# Designing a nanobody against ApaG

The target is protein ApaG from *Chromobacterium violaceum*: MADKLYQMEVQAEPQYVAEQSSVANDVYVFAYRVRITNTGSEPAQLISRHWIITDANQQVQEVRGMGVVGEQPHLDPGQVFEYSSAAHITTPYGSMKGAYQMMADDGRRFEASIPEMTLVAPRVLH

The starting nanobody, numbered sequentially along its chain: EVQLLESGGGEVQPGGSLRLSCAASGFSISISLMSWYRQAPGKQREWVSVILPGGETWYAESVKGRFTISRDNAKNTLYLQMSSLRAEDTAVYYCAKHPDDSKRGLFIELNYWGQGTLVTVKP

Here is the predicted structure of the unmutated complex.
């Protein structure tokens, strides 16, 4: 009898996008890529996402939505799902973290934690 | 007004190469995050690659070293050069534009999609 393990590993990495940003309008855009790996023993589906964004003024925004990039990916043990997207904050630095809400094929719900990304816009002295 | 039109799909032998194109209109690809996704029969759509406005490129592990994303800003066209093709690369390939409305307070994880172009890698 093997114990069931409900677990995803999430890697998330940001990159500042100067071309979509506007310092004059307090818009700082970051692209990010996400890699989700089912490191557990049970097949599961990503149902929804929850992002927590904190800016340099300690203002917190929360974003909730169904799926990611229009998909609710199903991952068997060992399977990987990757995507890229973008976000913005109104200060030149901040952070993003969160979780995905997962449903295992056996009906068990669990969360996949998204590690905190530090968002830092480069300083431009011109 | 955003329109994306993929082309260049077809049948190819294993180990072969294809170049996909995505003609864009209604916006400039030079300042956009542009991506390729693919969907194999009976599977969910998966991300393949993205090119950032500054020229940085990111690839899914399954295609790294075999696929190259690029663009021609003068032609407003995105490309995916595929080489060393395998049976598991058989899919409909989609060009995607990330939203660039930076004034919204919510993250937009929905893309604008093209109609797709089919790539079949035969045994």
């Amino acid at each position: 009898m093997a114990d069931k393990l409900y677990q995803m590993e999430v890697q998330a990495e940001p990159q500042y996008v100067a071309e979509q940003s506007s310092v004059a309008n307090d818009v700082y855009v970051f692209a990010y890529r996400v890699r989700i790996t089912n490191t557990g023993s049970e097949p599961a589906q990503l149902i929804s996402r929850h992002w927590i964004i904190t800016d340099a003024n300690q203002q917190v925004q929360e974003v909730r939505g169904m799926g990611v990039v229009g998909e609710q990916p199903h991952l068997d043990p060992g399977q990987v799902f990757e995507y890229s997207s973008a976000a913005h904050i109104t200060t030149p630095y901040g952070s993003m973290k969160g979780a995905y809400q997962m449903m295992a094929d056996d009906g068990r719900r669990f969360e996949a934690s998204i590690p905190e990304m530090t968002l830092v816009a480069p300083r431009v002295l011109h | 007004e955003v329109q994306l039109l993929e082309s260049g799909g077809g049948e190819v032998q294993p180990g072969g190469s294809l170049r996909l194109s995505c003609a864009a209109s209604g916006f400039s690809i030079s300042i956009s995050l542009m991506s390729w996704y693919r969907q194999a029969p009976g599977k969910q759509r998966e991300w393949v690659s993205v090119i950032l406005p500054g020229g940085e490129t990111w690839y899914a592990e399954s295609v790294k070293g075999r696929f190259t994303i690029s663009r021609d800003n003068a032609k407003n066209t995105l490309y995916l050069q595929m080489s060393s093709l395998r049976a598991e690369d058989t899919a409909v390939y989609y060009c995607a534009k990330h939203p660039d409305d930076s004034k919204r307070g919510l993250f937009i994880e929905l893309n604008y999609w093209g109609q797709g172009t089919l790539v079949t890698v035969k045994p």

All structures and binding outcomes here are predicted, not measured.

## CDR3 and the target's strands

The first candidate carries F107I/E109M, and its predicted binding falls far below the starting design's. Originally, binder F107 rests on a hydrophobic patch of target W51, I53, V63, A87 and M96. Binder E109 forms a salt bridge with target R49 and hydrogen bonds with Y32 and W51. The variant cannot be placed reliably, and either edit could be responsible.

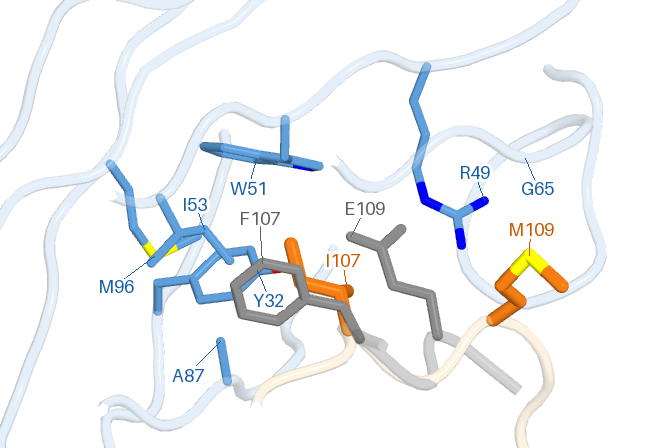
F107I/E109M, with old side chains gray, new ones orange and target residues, including R49, W51 and I53, blue. In every panel, a dashed line is a polar contact in that particular model; the text counts only contacts that most of the models share.

Computed for K103P: far weaker binding. Binder K103 has no stable target contact, so lost contacts do not explain why the variant finds no dependable pose. Proline may restrict the backbone in a way this part of the loop cannot accept.

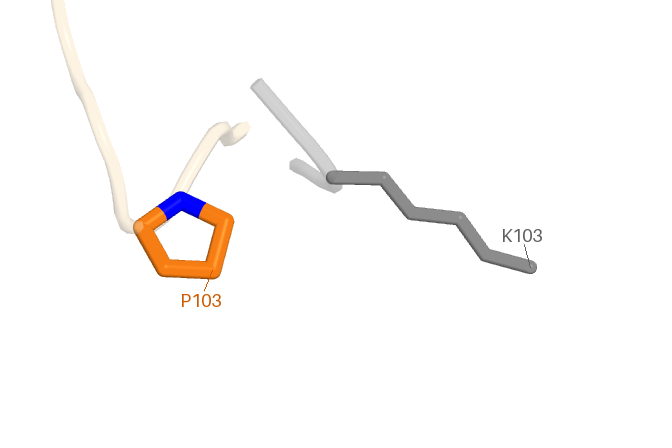
K103P, with the old binder laid onto the new pose.

Swapped into the current lead, still the starting design, L106V/I108Y impairs predicted binding. Position 106 loses a faint contact, while Y108 reaches target R49, W51 and V63. Meanwhile, binder E109 loses its salt bridge to R49, suggesting that the tyrosine competes for that site.

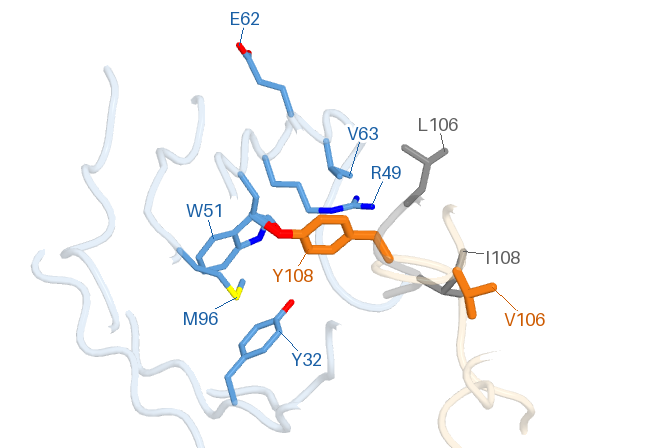
L106V/I108Y near target R49, W51 and V63.

The E109Y variant's modelled binding falls far short of the current lead's, with no reliable pose. This single edit isolates position 109. Tyrosine is bulky and neutral, so it probably cannot replace a carboxylate that pairs with target R49 and accepts nearby hydrogen bonds.

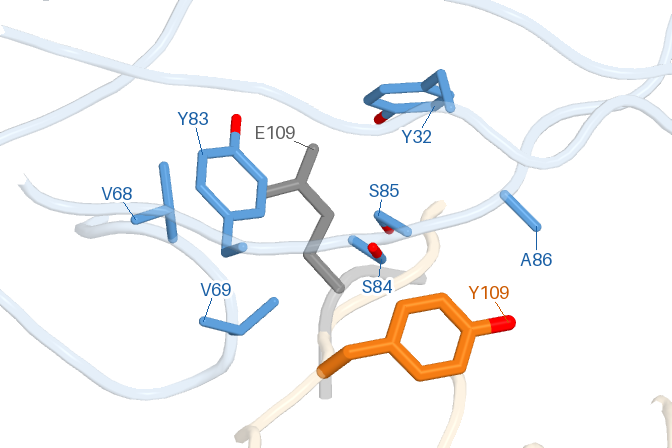
E109Y near target Y32, V69 and Y83.

Computed for D101P/F107I: tighter binding, making this the current lead. Binder D101 has no lasting contact, whereas P101 lies against target Q20, V29 and H88. I107 keeps the phenylalanine's hydrophobic partners. The added proline surface plausibly helps, although neither edit is tested alone. Isoleucine's acceptance here also points to E109M as the earlier problem.

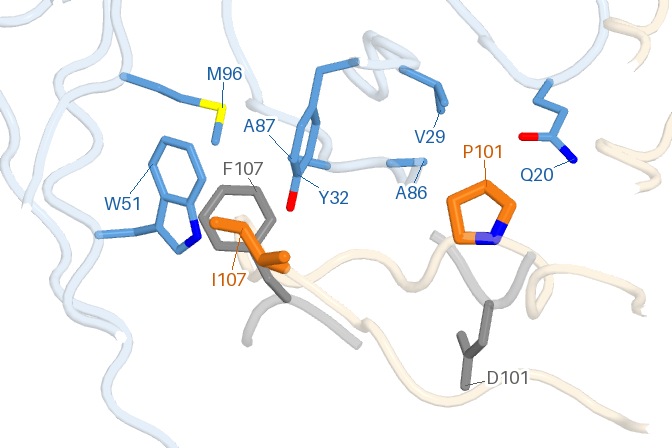
D101P/F107I near target Q20, V29, W51 and M96.

## CDR2 and CDR3 near target Q15 and H88

Introduced into the current lead, W58Y/I107Y severely impairs predicted binding. Binder W58 spans target Q15, A31, Y32 and R33, but Y58 keeps only R33. Y107 leaves the W51 patch for target A86, A87 and H88. Both reduced coverage at 58 and a polar hydroxyl at 107 may contribute.

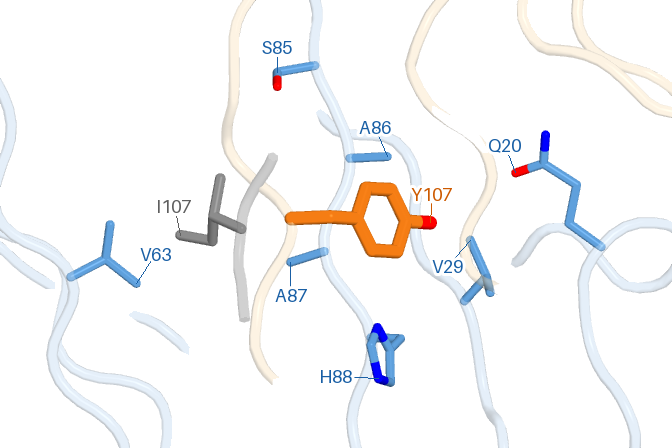
I107Y near target A86, A87 and H88.

The P101S/R104N variant's predicted binding parallels that of the current lead, which stays. S101 still touches target V29 and H88, losing Q20 but adding a hydrogen bond to H88. Position 104 gives up only a glancing contact with H88. A small polar side chain therefore seems workable at 101.

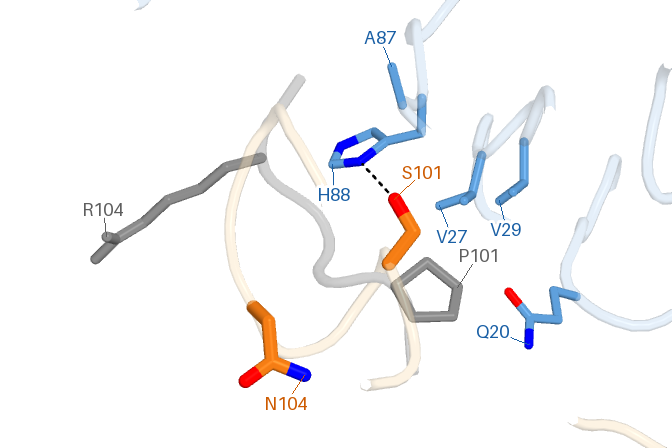
P101S/R104N near target Q20, V29 and H88.

Computed for E56S/D100P: slightly tighter binding, and both edits are kept. Binder E56 leans on target Q15, whereas the shorter S56 forms a hydrogen bond with it. P100 loses the aspartate's faint touch on target Q20, but neighbouring P101 gains target V27. The new bond, a stiffer loop or both could account for the small gain.

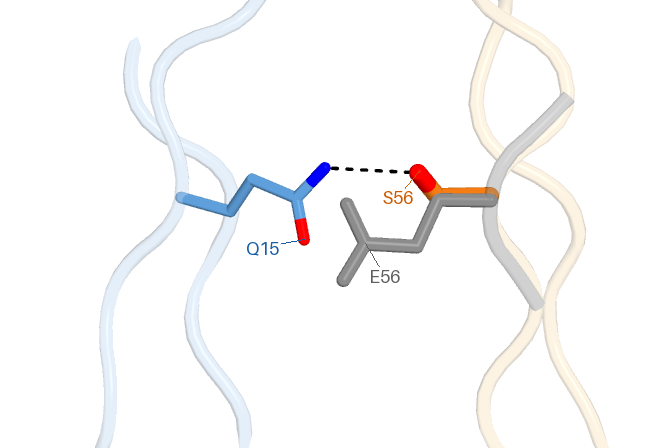
E56S beside target Q15.

Swapped into the current lead, L106P slightly boosts predicted binding and is carried forward. In this background, leucine touches target I53 and Q61 and makes a backbone hydrogen bond with H88. Proline preserves these and adds target V63. Its ring may hold the loop in a suitable shape while supplying nonpolar surface.

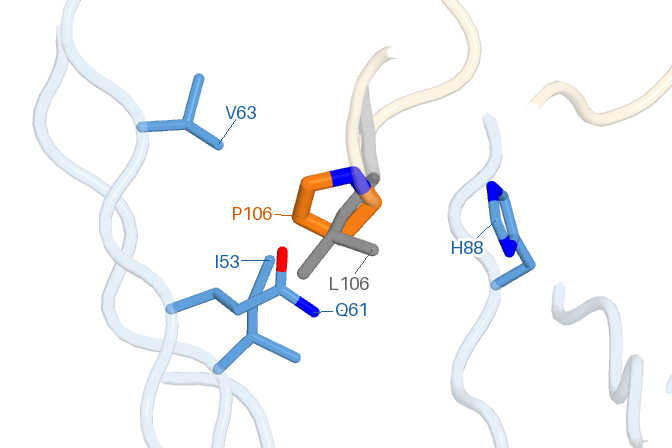
L106P among target I53, Q61, V63 and H88.

## The surface around target A31 and S85

The I31T/L33F variant's modelled binding roughly matches the current lead's, and it is not adopted. Binder position 31 bonds to target Q20 through its backbone, which threonine also provides. F33 retains target V17, Q20 and A31 and adds V29 and A86, but binder I108 loses V29. The larger ring may simply redistribute packing.

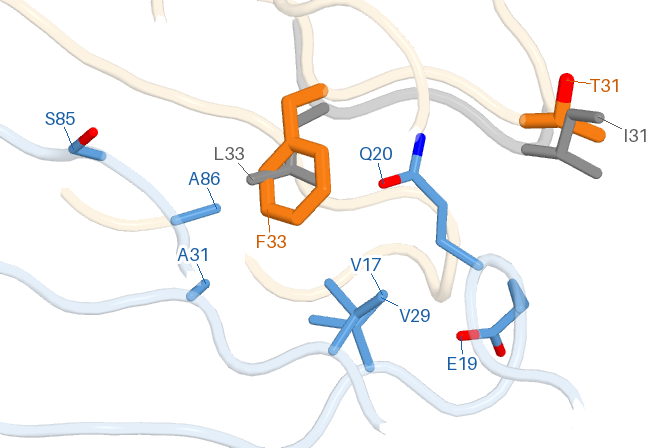
I31T/L33F near target V17, Q20, V29 and A31.

Computed for I31T/H98L: essentially unaltered binding, so the current lead stands. T31 again keeps the backbone bond. L98 touches target S85, as histidine does, and also A86, while binder framework bonds to target E71 and H74 disappear. The histidine's polar ring appears dispensable.

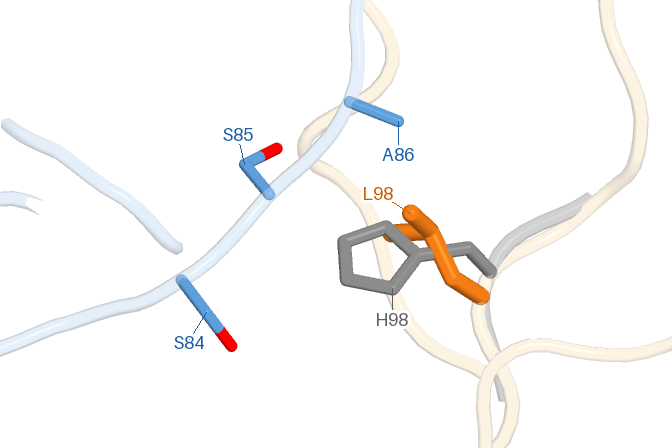
H98L beside target S84, S85 and A86.

Placed in the current lead, V50H/W58Y sharply impairs predicted binding. Binder V50 only grazes target S84, whereas H50 forms hydrogen bonds with Q15 and S84. However, Y58 loses target A31 and Y32, and binder W47 loses its bond to S84. Histidine may crowd its neighbours while tyrosine covers less of the strand.

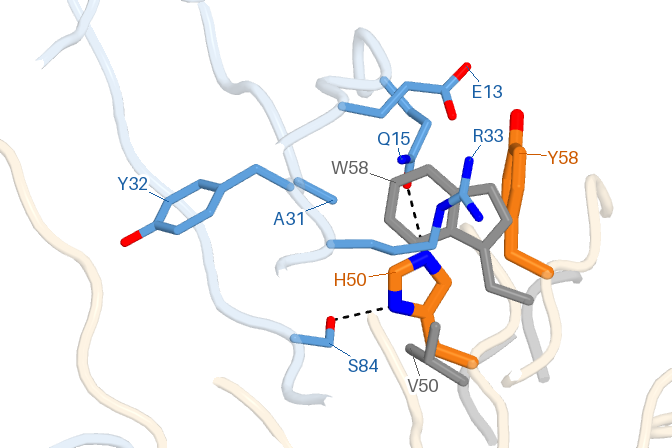
V50H/W58Y near target Q15, A31, R33 and S84.

The L33F/W58Y variant greatly underperforms the current lead in predicted binding. Its placement is too uncertain to say what replaces the packing of binder L33 and W58 around target A31. Since L33F is tolerated alongside I31T, and every candidate containing W58Y fares badly, losing the broad tryptophan ring is the likelier cause.

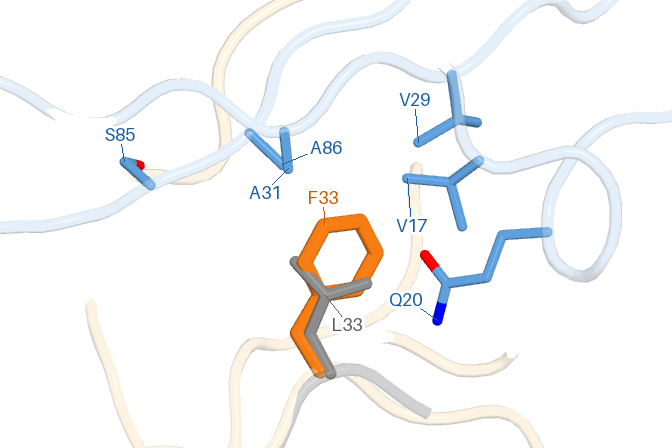
L33F near target V17, Q20 and A31.

## Loop contacts along target A86 to H88

Computed for S102T: weaker binding. Both serine and threonine bond to target H88 through their backbone, so the local contacts do not explain the decline. Elsewhere, binder G54 loses its bond to target E19 and the framework gains contacts. Threonine's branched side chain may shift the fit.

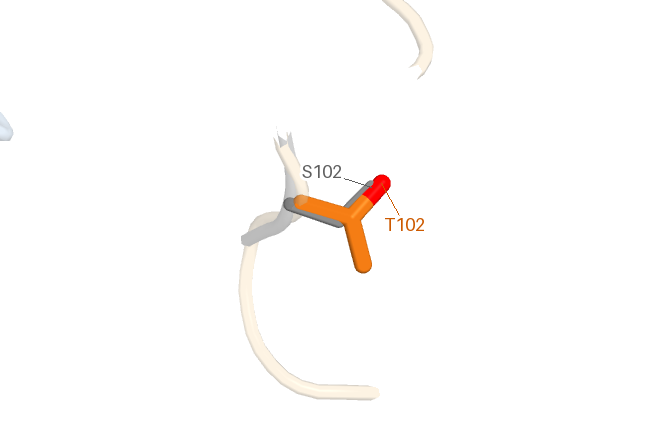
S102T in close-up.

Swapped into the current lead, L33I/I108A does not appreciably alter predicted binding and is not retained. I33 keeps only target Q20. Binder I108 lies along target V29 and A86 to H88, with a backbone bond to A86, whereas A108 merely brushes S85 and A86. Gains elsewhere, including a salt bridge from binder E61 to target R35, may compensate.

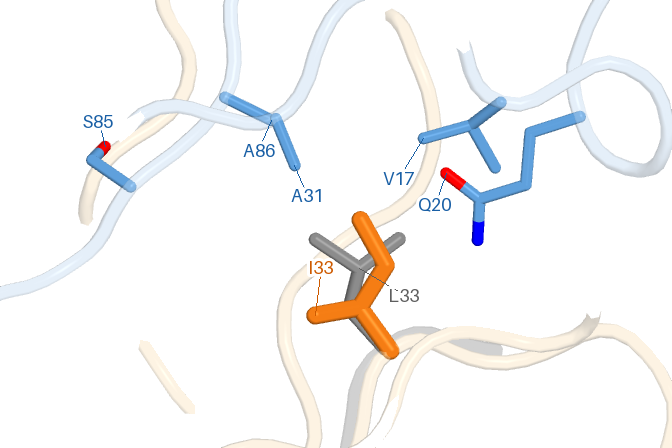
L33I near target V17, Q20 and A31.

The P101G/I108P variant's predicted binding trails far behind the current lead's. G101 gives up target V27 and V29 and scarcely reaches H88. P108 loses the backbone bond to target A86 and instead meets R49, V69 and S85. Glycine adds flexibility and proline lacks an amide hydrogen, so either could disturb the loop's alignment.

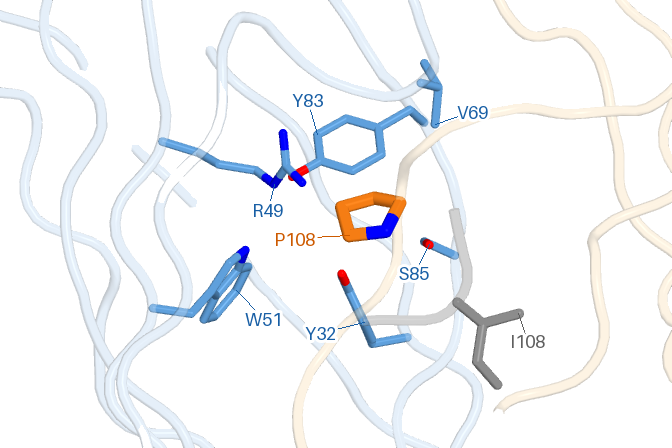
I108P near target R49, V69 and S85, with the old binder laid onto the new pose.

## What ApaG wants from a binder

The best design carries E56S/D100P/D101P/L106P/F107I. Its interface is confidently modelled, and its predicted binding is far better than the starting design's.

Its sequence is: EVQLLESGGGEVQPGGSLRLSCAASGFSISISLMSWYRQAPGKQREWVSVILPGGSTWYAESVKGRFTISRDNAKNTLYLQMSSLRAEDTAVYYCAKHPPPSKRGPIIELNYWGQGTLVTVKP

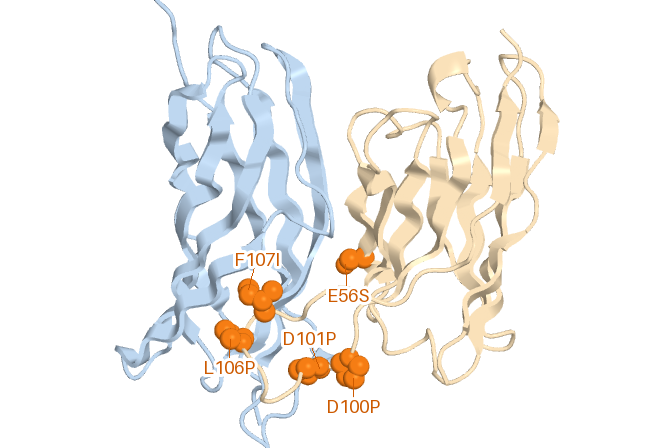
The whole final complex, with the target pale blue, the binder pale orange and side chains that differ from the start as orange spheres.

The predictions favor glutamate at binder position 109, paired with target R49, and tryptophan at 58 across target Q15 and A31 to R33, although 58 is never edited alone. Nonpolar P106 and I107 suit the target patch around I53 and V63. Proline or serine fits at 101 beside target H88, and serine at 56, bonded to target Q15, is mildly favored together with P100. Binder framework residues Q44, R45, W47 and E61 also contact the target but are untested. Positions 31, 33, 98 and 104 allow some variation.

The predictions argue against tyrosine at 109, proline at 103 and threonine at 102. Paired edits also cast doubt on methionine at 109, tyrosine at 58, 107 or 108, histidine at 50, glycine at 101 and proline at 108. Overall, they favor compact CDR3 side chains that add contact while leaving the R49 salt bridge and the W58 packing intact.